The target is a bacterial 2-hydroxyhepta-2,4-diene-1,7-dioate isomerase.

Target sequence: MTKWVRIEHEGKATYGQLKGDTINLCTGSPFENNTMNGESVRLDHAKLLSPVEPRQFLGLWNNFHERRVADDLFMPKSPLFFVKLASCVSANDDTISRPTGYTNDLKFEAELGIVIGKPTFQITSADADDHIFGYTCVNDVTAPTTLFEESGFTHWCRAKSFPTFGPIGPVIETDIEADGLTVKAIVNGTEKQNYPVSDMIFKPREIVSMISQEIQLLPGDVIACGTSTGADIMQPGETVEIVIDGIGRLSNRYDG

Starting minibinder: STKAEVGNLFYRVFEISMLNPAFKNKEKLLEILFKYIGAFAAAKEEDELRVALEFREEMQAYMAKYVPGHETFVGKVQNLIEAAVEALRGR

Modelled complex:
């Protein structure tokens, strides 16, 4: 099992491998040539950053059978995706901030994130494991009234991309089977979401393969696999935790 | 608080009705949803039930006109609105 982190170390963003409570630092990045530099820090003394800086950050909609049935949604023929702008990315323990001038509520959405490991275009599902670097937690924070404020246009990108709306982390797990995972959202100690990855309409290999037929995916890109039932409004001051056993706990406080 | 819980139910109605293609005439739907989400957020406690009852009435009329033949999903939306009304009545 290898967990990758990014930390602030001596004024620089630095990648490392997390083993137990120790982060073994490296030069370079996991997506390129890298060398362990012999230096280590303890996890409880480190400031974690987002474990990746995606150039492209995609999210799926309508990708779980349970939610599709509950909300009477159609069966998609392919992954339905939107863009979260890279500028929305934030890290474990960062604050989720209300956008300037936005007076309505914000929503959390617990999601599994796929991290792309290498240039990916027109690949088969059978080859997808070689292109998936690993998995992480994502909170797909959303401004629901922005999404639908125009009847003729759904603002998928705008509503999902305000600063701090894209928590990713705390780590990237590179040695785990996605199909056995469960995604949870816990809000101030109360479980709001608990859904299995096995309920996905399109599984991670399929998602990567099918999107790659038309979209060039790049190392470090993140695809949030969608959310299921129980996503809800955040109240001011609440802490939202996205928890996936075997990966970690992504924790962010909504400042209101 | 009851106001926060009811506000969440209004947003749940907003989300599920706007995302379902069976809910035709999205412009009219959005007009109703923004009107009542805004009115409820601004309402004083003594007006909250009246706002919710007006929302129920306008949504029922909208669904009867524009969402025929989808009775199970219409029923889910109606149940969310009724839960909001009943929460305010039980206060």

All structures and shifts in binding described here are predictions, not measurements.

## Trial 1: position 30

Is my colleague right that p.Leu30Arg weakens the starting design? No, predicted binding is stronger, and this becomes the current lead. On binder helix 2, Leu30 rests against the target's Phe148 and Ser151, while arginine touches only Ser151. A polar side chain may suit this spot, though the contacts alone do not explain the gain.

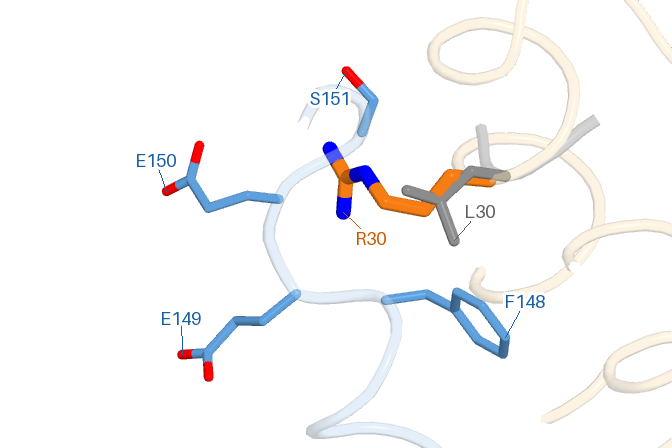
Binder p.Leu30Arg, old side chain in gray and new in orange, with target Phe148, Glu149, Glu150 and Ser151 in blue. Dashes in these pictures mark polar contacts in a single prediction; a bond that most other predictions lack is treated as absent in the text.

## Trial 2: position 14

Is the current lead improved by p.Phe14Tyr? It appears not; predicted binding worsens. Phe14, on binder helix 1, lies against target Thr145 and Phe148. The tyrosine cannot be placed reliably, so poor accommodation of its added hydroxyl is only a guess.

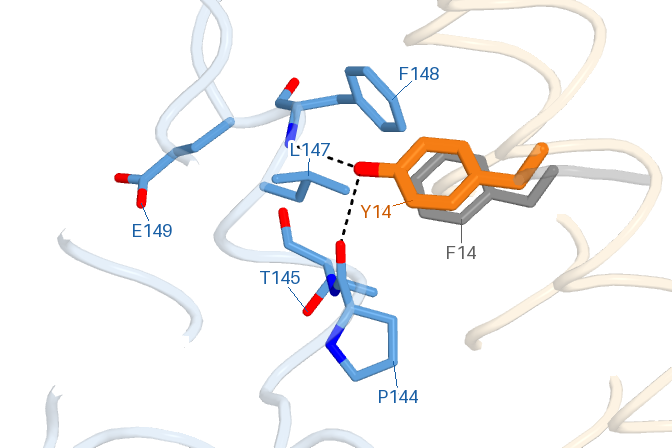
Binder p.Phe14Tyr with target Pro144, Thr145 and Phe148.

## Trial 3: position 8

Is p.Asn8Ser worth pursuing? Yes, it is predicted to bind far better and becomes the current lead. Both side chains hydrogen-bond from helix 1 to target Asp232. Elsewhere, binder Phe14 gains contact with target Pro144, and binder Arg30 gains a hydrogen bond to the backbone of target Phe148. The shorter serine may let the binder settle closer.

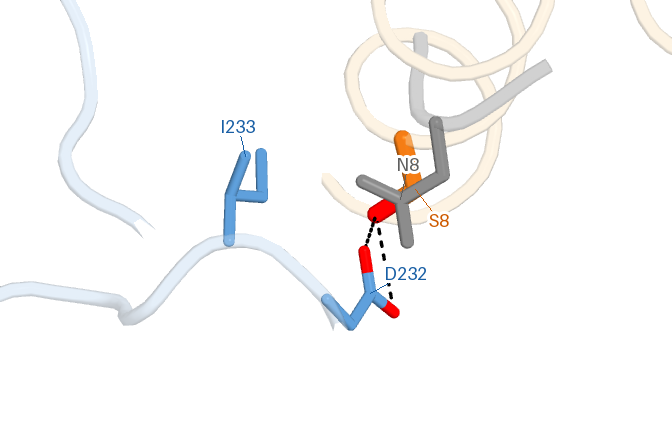
Binder p.Asn8Ser with target Asp232 and Ile233.

## Trial 4: position 8

Does p.Ser8Tyr weaken the current lead, as my colleague thinks? Yes, computed binding is far poorer. Serine hydrogen-bonds to target Asp232, whereas the tyrosine's placement is uncertain. Its ring is probably too bulky beside this target loop.

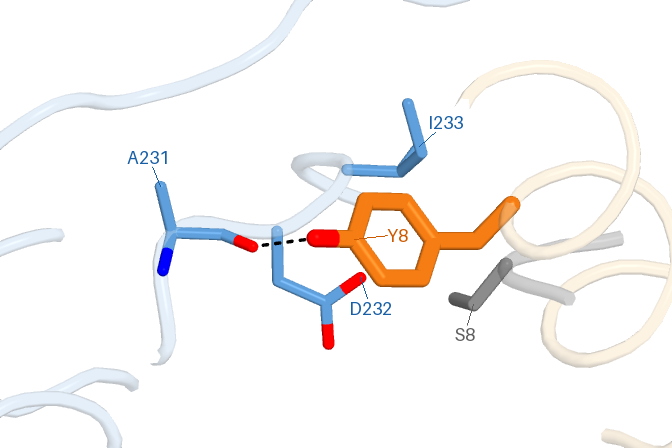
Binder p.Ser8Tyr with target Ala231, Asp232 and Ile233.

## Trial 5: position 11

Does p.Tyr11Arg improve the current lead? It appears not; predicted binding falls sharply. Tyr11, on binder helix 1, touches target Asp105, Pro144 and Ile233 and hydrogen-bonds to the Asp105 backbone. Arginine forms a salt bridge with target Asp105 and a hydrogen bond to Thr145 but loses Pro144, while binder Phe14 loses both Pro144 and Thr145. The new polar contacts seem a poor trade for aromatic packing.

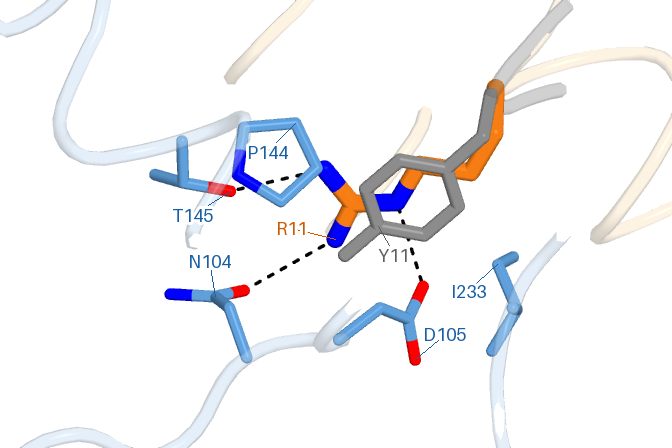
Binder p.Tyr11Arg with target Asp105, Pro144, Thr145 and Ile233.

## Trial 6: position 30

Is the p.Arg30Ile variant worth pursuing? No, it is expected to bind worse. In the current lead, Arg30 hydrogen-bonds to the target backbone at Phe148 and Glu149. Isoleucine only rests against target Ser151, and its side chain's inability to form hydrogen bonds may explain the decline.

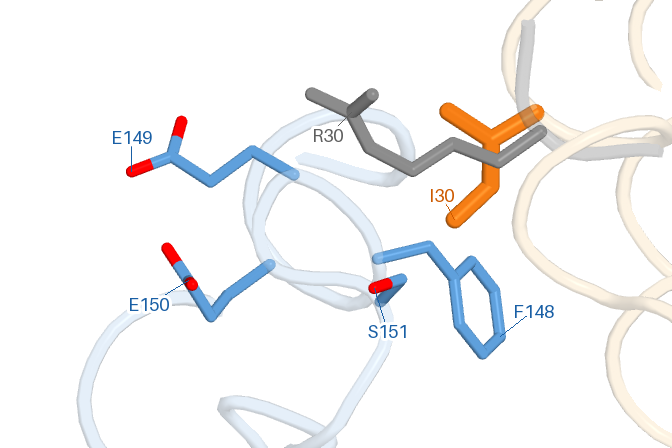
Binder p.Arg30Ile with target Phe148, Glu149 and Ser151.

## Trial 7: position 76

Is it true, as my colleague suspects, that p.Lys76Trp weakens binding? Yes, the predicted loss is large. Lys76, on binder helix 4, donates a hydrogen bond to the backbone of target Val69. Tryptophan instead lies against target Ala70 and Asp71. The end of this target helix, with its backbone carbonyls and acidic residues, probably prefers a positive charge.

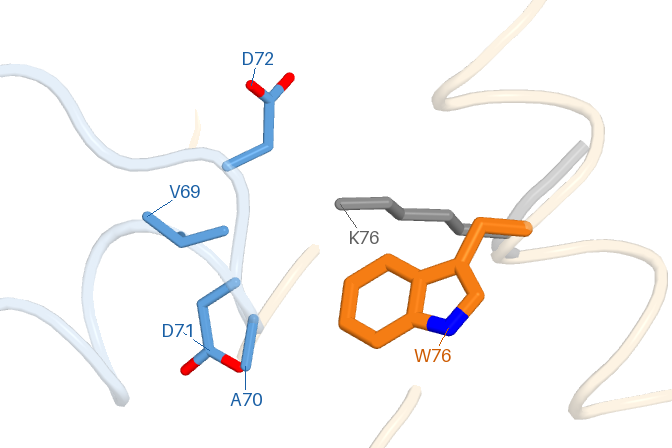
Binder p.Lys76Trp with target Val69, Ala70, Asp71 and Asp72.

## Trial 8: position 11

Is the current lead improved by p.Tyr11Val? It appears not; modelled binding worsens. Valine still touches target Pro144 and Ile233 but gives up tyrosine's packing and backbone hydrogen bond with Asp105. Binder Phe14 also loses target Pro144. Valine seems too short to span this site.

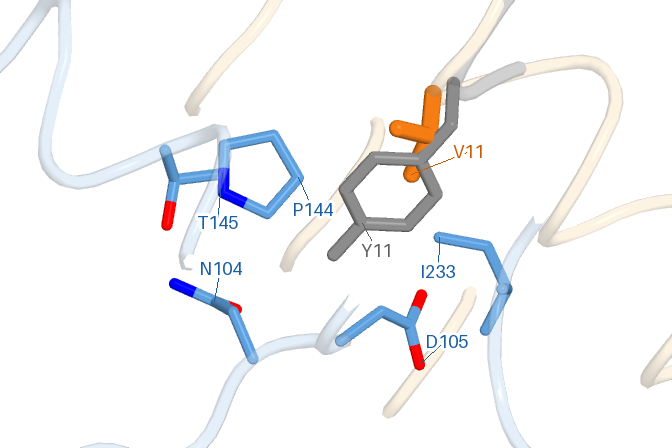
Binder p.Tyr11Val with target Asp105, Pro144 and Ile233.

## Trial 9: positions 18 and 34

Is p.Met18Ile together with p.Phe34Val worth pursuing? No, the variant is predicted to bind far worse. On helix 1, isoleucine keeps methionine's contact with target Phe148. On helix 2, valine loses phenylalanine's hold on target Thr145 and Phe148. Binder Phe14 also loses target Thr145, and binder Glu15 its salt bridge to target Arg67. The missing ring is a plausible cause, but the two changes cannot be separated.

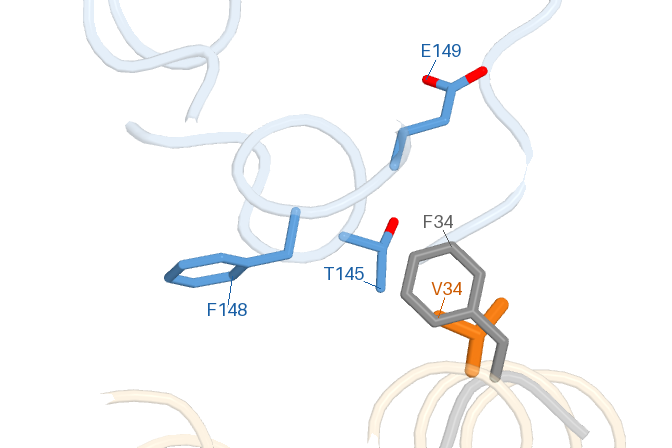
Binder p.Phe34Val with target Thr145, Phe148 and Glu149.

## Trial 10: position 76

Would you agree with my colleague that p.Lys76Met weakens the current lead? Yes, predicted binding is poorer. Methionine touches target Asp71 but cannot make lysine's hydrogen bond to the Val69 backbone. Since both side chains are long and flexible, the charged tip is probably what matters.

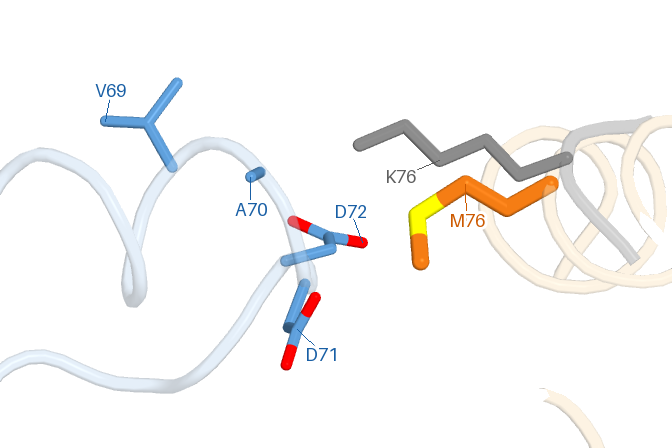
Binder p.Lys76Met with target Val69, Ala70 and Asp71.

## Trial 11: position 30

Does p.Arg30His improve the binder? It appears not; computed binding declines. Like arginine, histidine hydrogen-bonds to the target backbone at Phe148 and Glu149, and it also touches Ser151, so the contacts do not explain the loss. Arginine's positive charge near target Glu149 may be the difference.

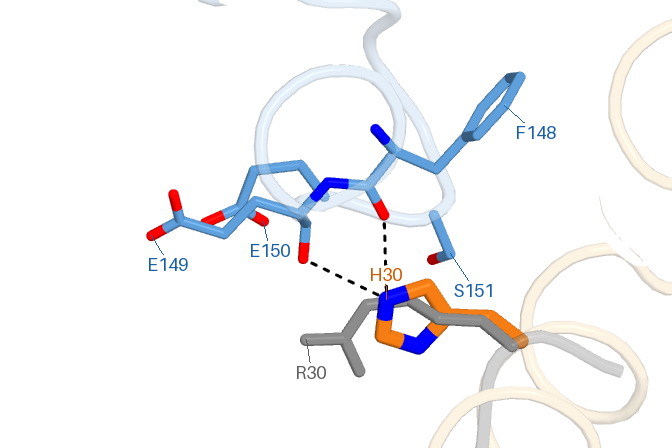
Binder p.Arg30His with target Phe148, Glu149 and Ser151.

## Trial 12: positions 7 and 73

Is the variant with p.Gly7Arg and p.Phe73Ile worth pursuing? Yes, it is predicted to bind better, and both changes join the current lead. On helix 1, glycine only grazes target Ile233, whereas arginine forms a salt bridge with Asp105. On helix 4, isoleucine keeps phenylalanine's contact with target Asp72 and adds Asp71.

Elsewhere, binder Asn20 gains a hydrogen bond to the backbone of target Asp71, binder Ile16 loses contact with that residue, and binder Arg12 nears the like-charged target Arg67. The salt bridge may help, but neither change is tested alone.

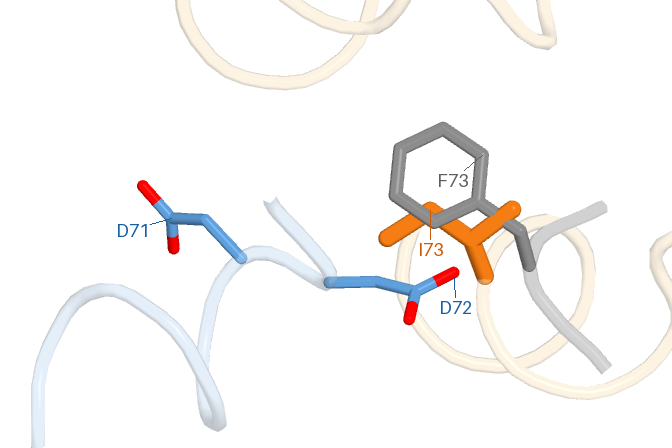
Binder p.Phe73Ile with target Asp71 and Asp72.

## Trial 13: position 34

Is my colleague right to expect poorer binding from p.Phe34Asp? Yes, predicted binding is far weaker. Phenylalanine covers target Thr145, Phe148 and Glu149, while aspartate makes no lasting contact. Binder Tyr11 shifts from target Asp105 to Lys107, and binder Ala4 loses target Gln235. A short acid likely forfeits the packing and may be repelled by target Glu149.

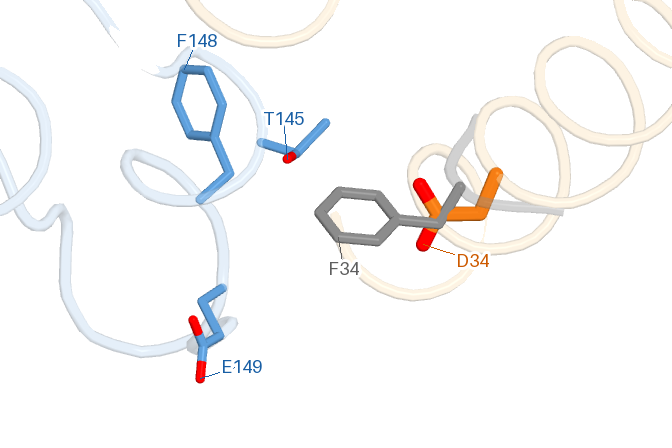
Binder p.Phe34Asp with target Thr145, Phe148 and Glu149.

## Trial 14: positions 12 and 37

Is the current lead improved by p.Arg12Lys with p.Ile37Ala? It appears not; modelled binding worsens greatly. On helix 1, arginine forms a salt bridge with target Asp71, and on helix 2, isoleucine just brushes target Asn104. Neither replacement holds a stable contact. Again binder Tyr11 moves from target Asp105 to Lys107, and binder Ala4 loses target Gln235. The lost salt bridge may matter, but either change could be responsible.

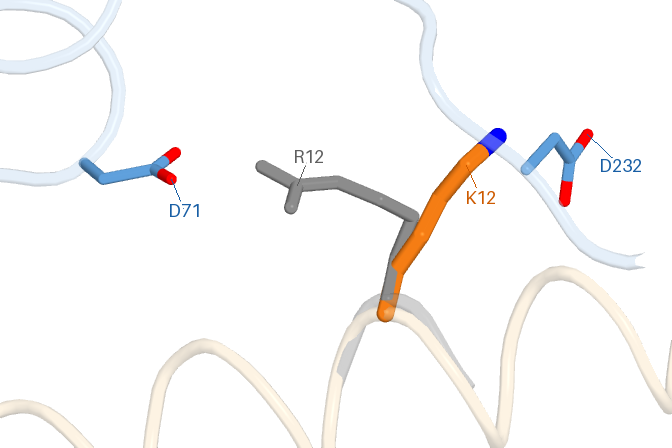
Binder p.Arg12Lys with target Asp71 and Asp232.

## What this target wants

The best design overall carries p.Gly7Arg, p.Asn8Ser, p.Leu30Arg and p.Phe73Ile. It is predicted to bind far better than the start, with a confidently modelled interface.

Final sequence: STKAEVRSLFYRVFEISMLNPAFKNKEKLREILFKYIGAFAAAKEEDELRVALEFREEMQAYMAKYVPGHETIVGKVQNLIEAAVEALRGR

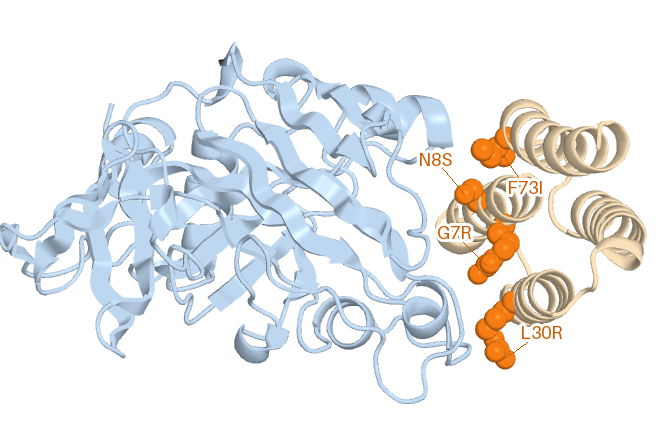
The final complex, with the target in pale blue, the binder in pale orange and side chains that differ from the start as orange spheres.

The predictions favor a hydrophobic cluster of binder Phe14, Met18, Leu19 and Phe34 around target Phe148. Along binder helix 1, they favor a small hydrogen-bonding serine at position 8 and a tyrosine at 11 that spans target Asp105, Pro144 and Ile233.

Around this core, the favored design pairs binder Arg7 with target Asp105, binder Arg12 with target Asp71, and binder Glu15 with target Arg67 and Lys107. Binder Asn20 and Ile73 meet target Asp71 and Asp72. Positive side chains are preferred at binder positions 30 and 76, near target backbone carbonyls and acidic residues.

On the binder, the predictions argue against bulk at position 8, arginine or valine at 11, an added hydroxyl at 14, an acid in place of the ring at 34, and uncharged side chains at 30 or 76.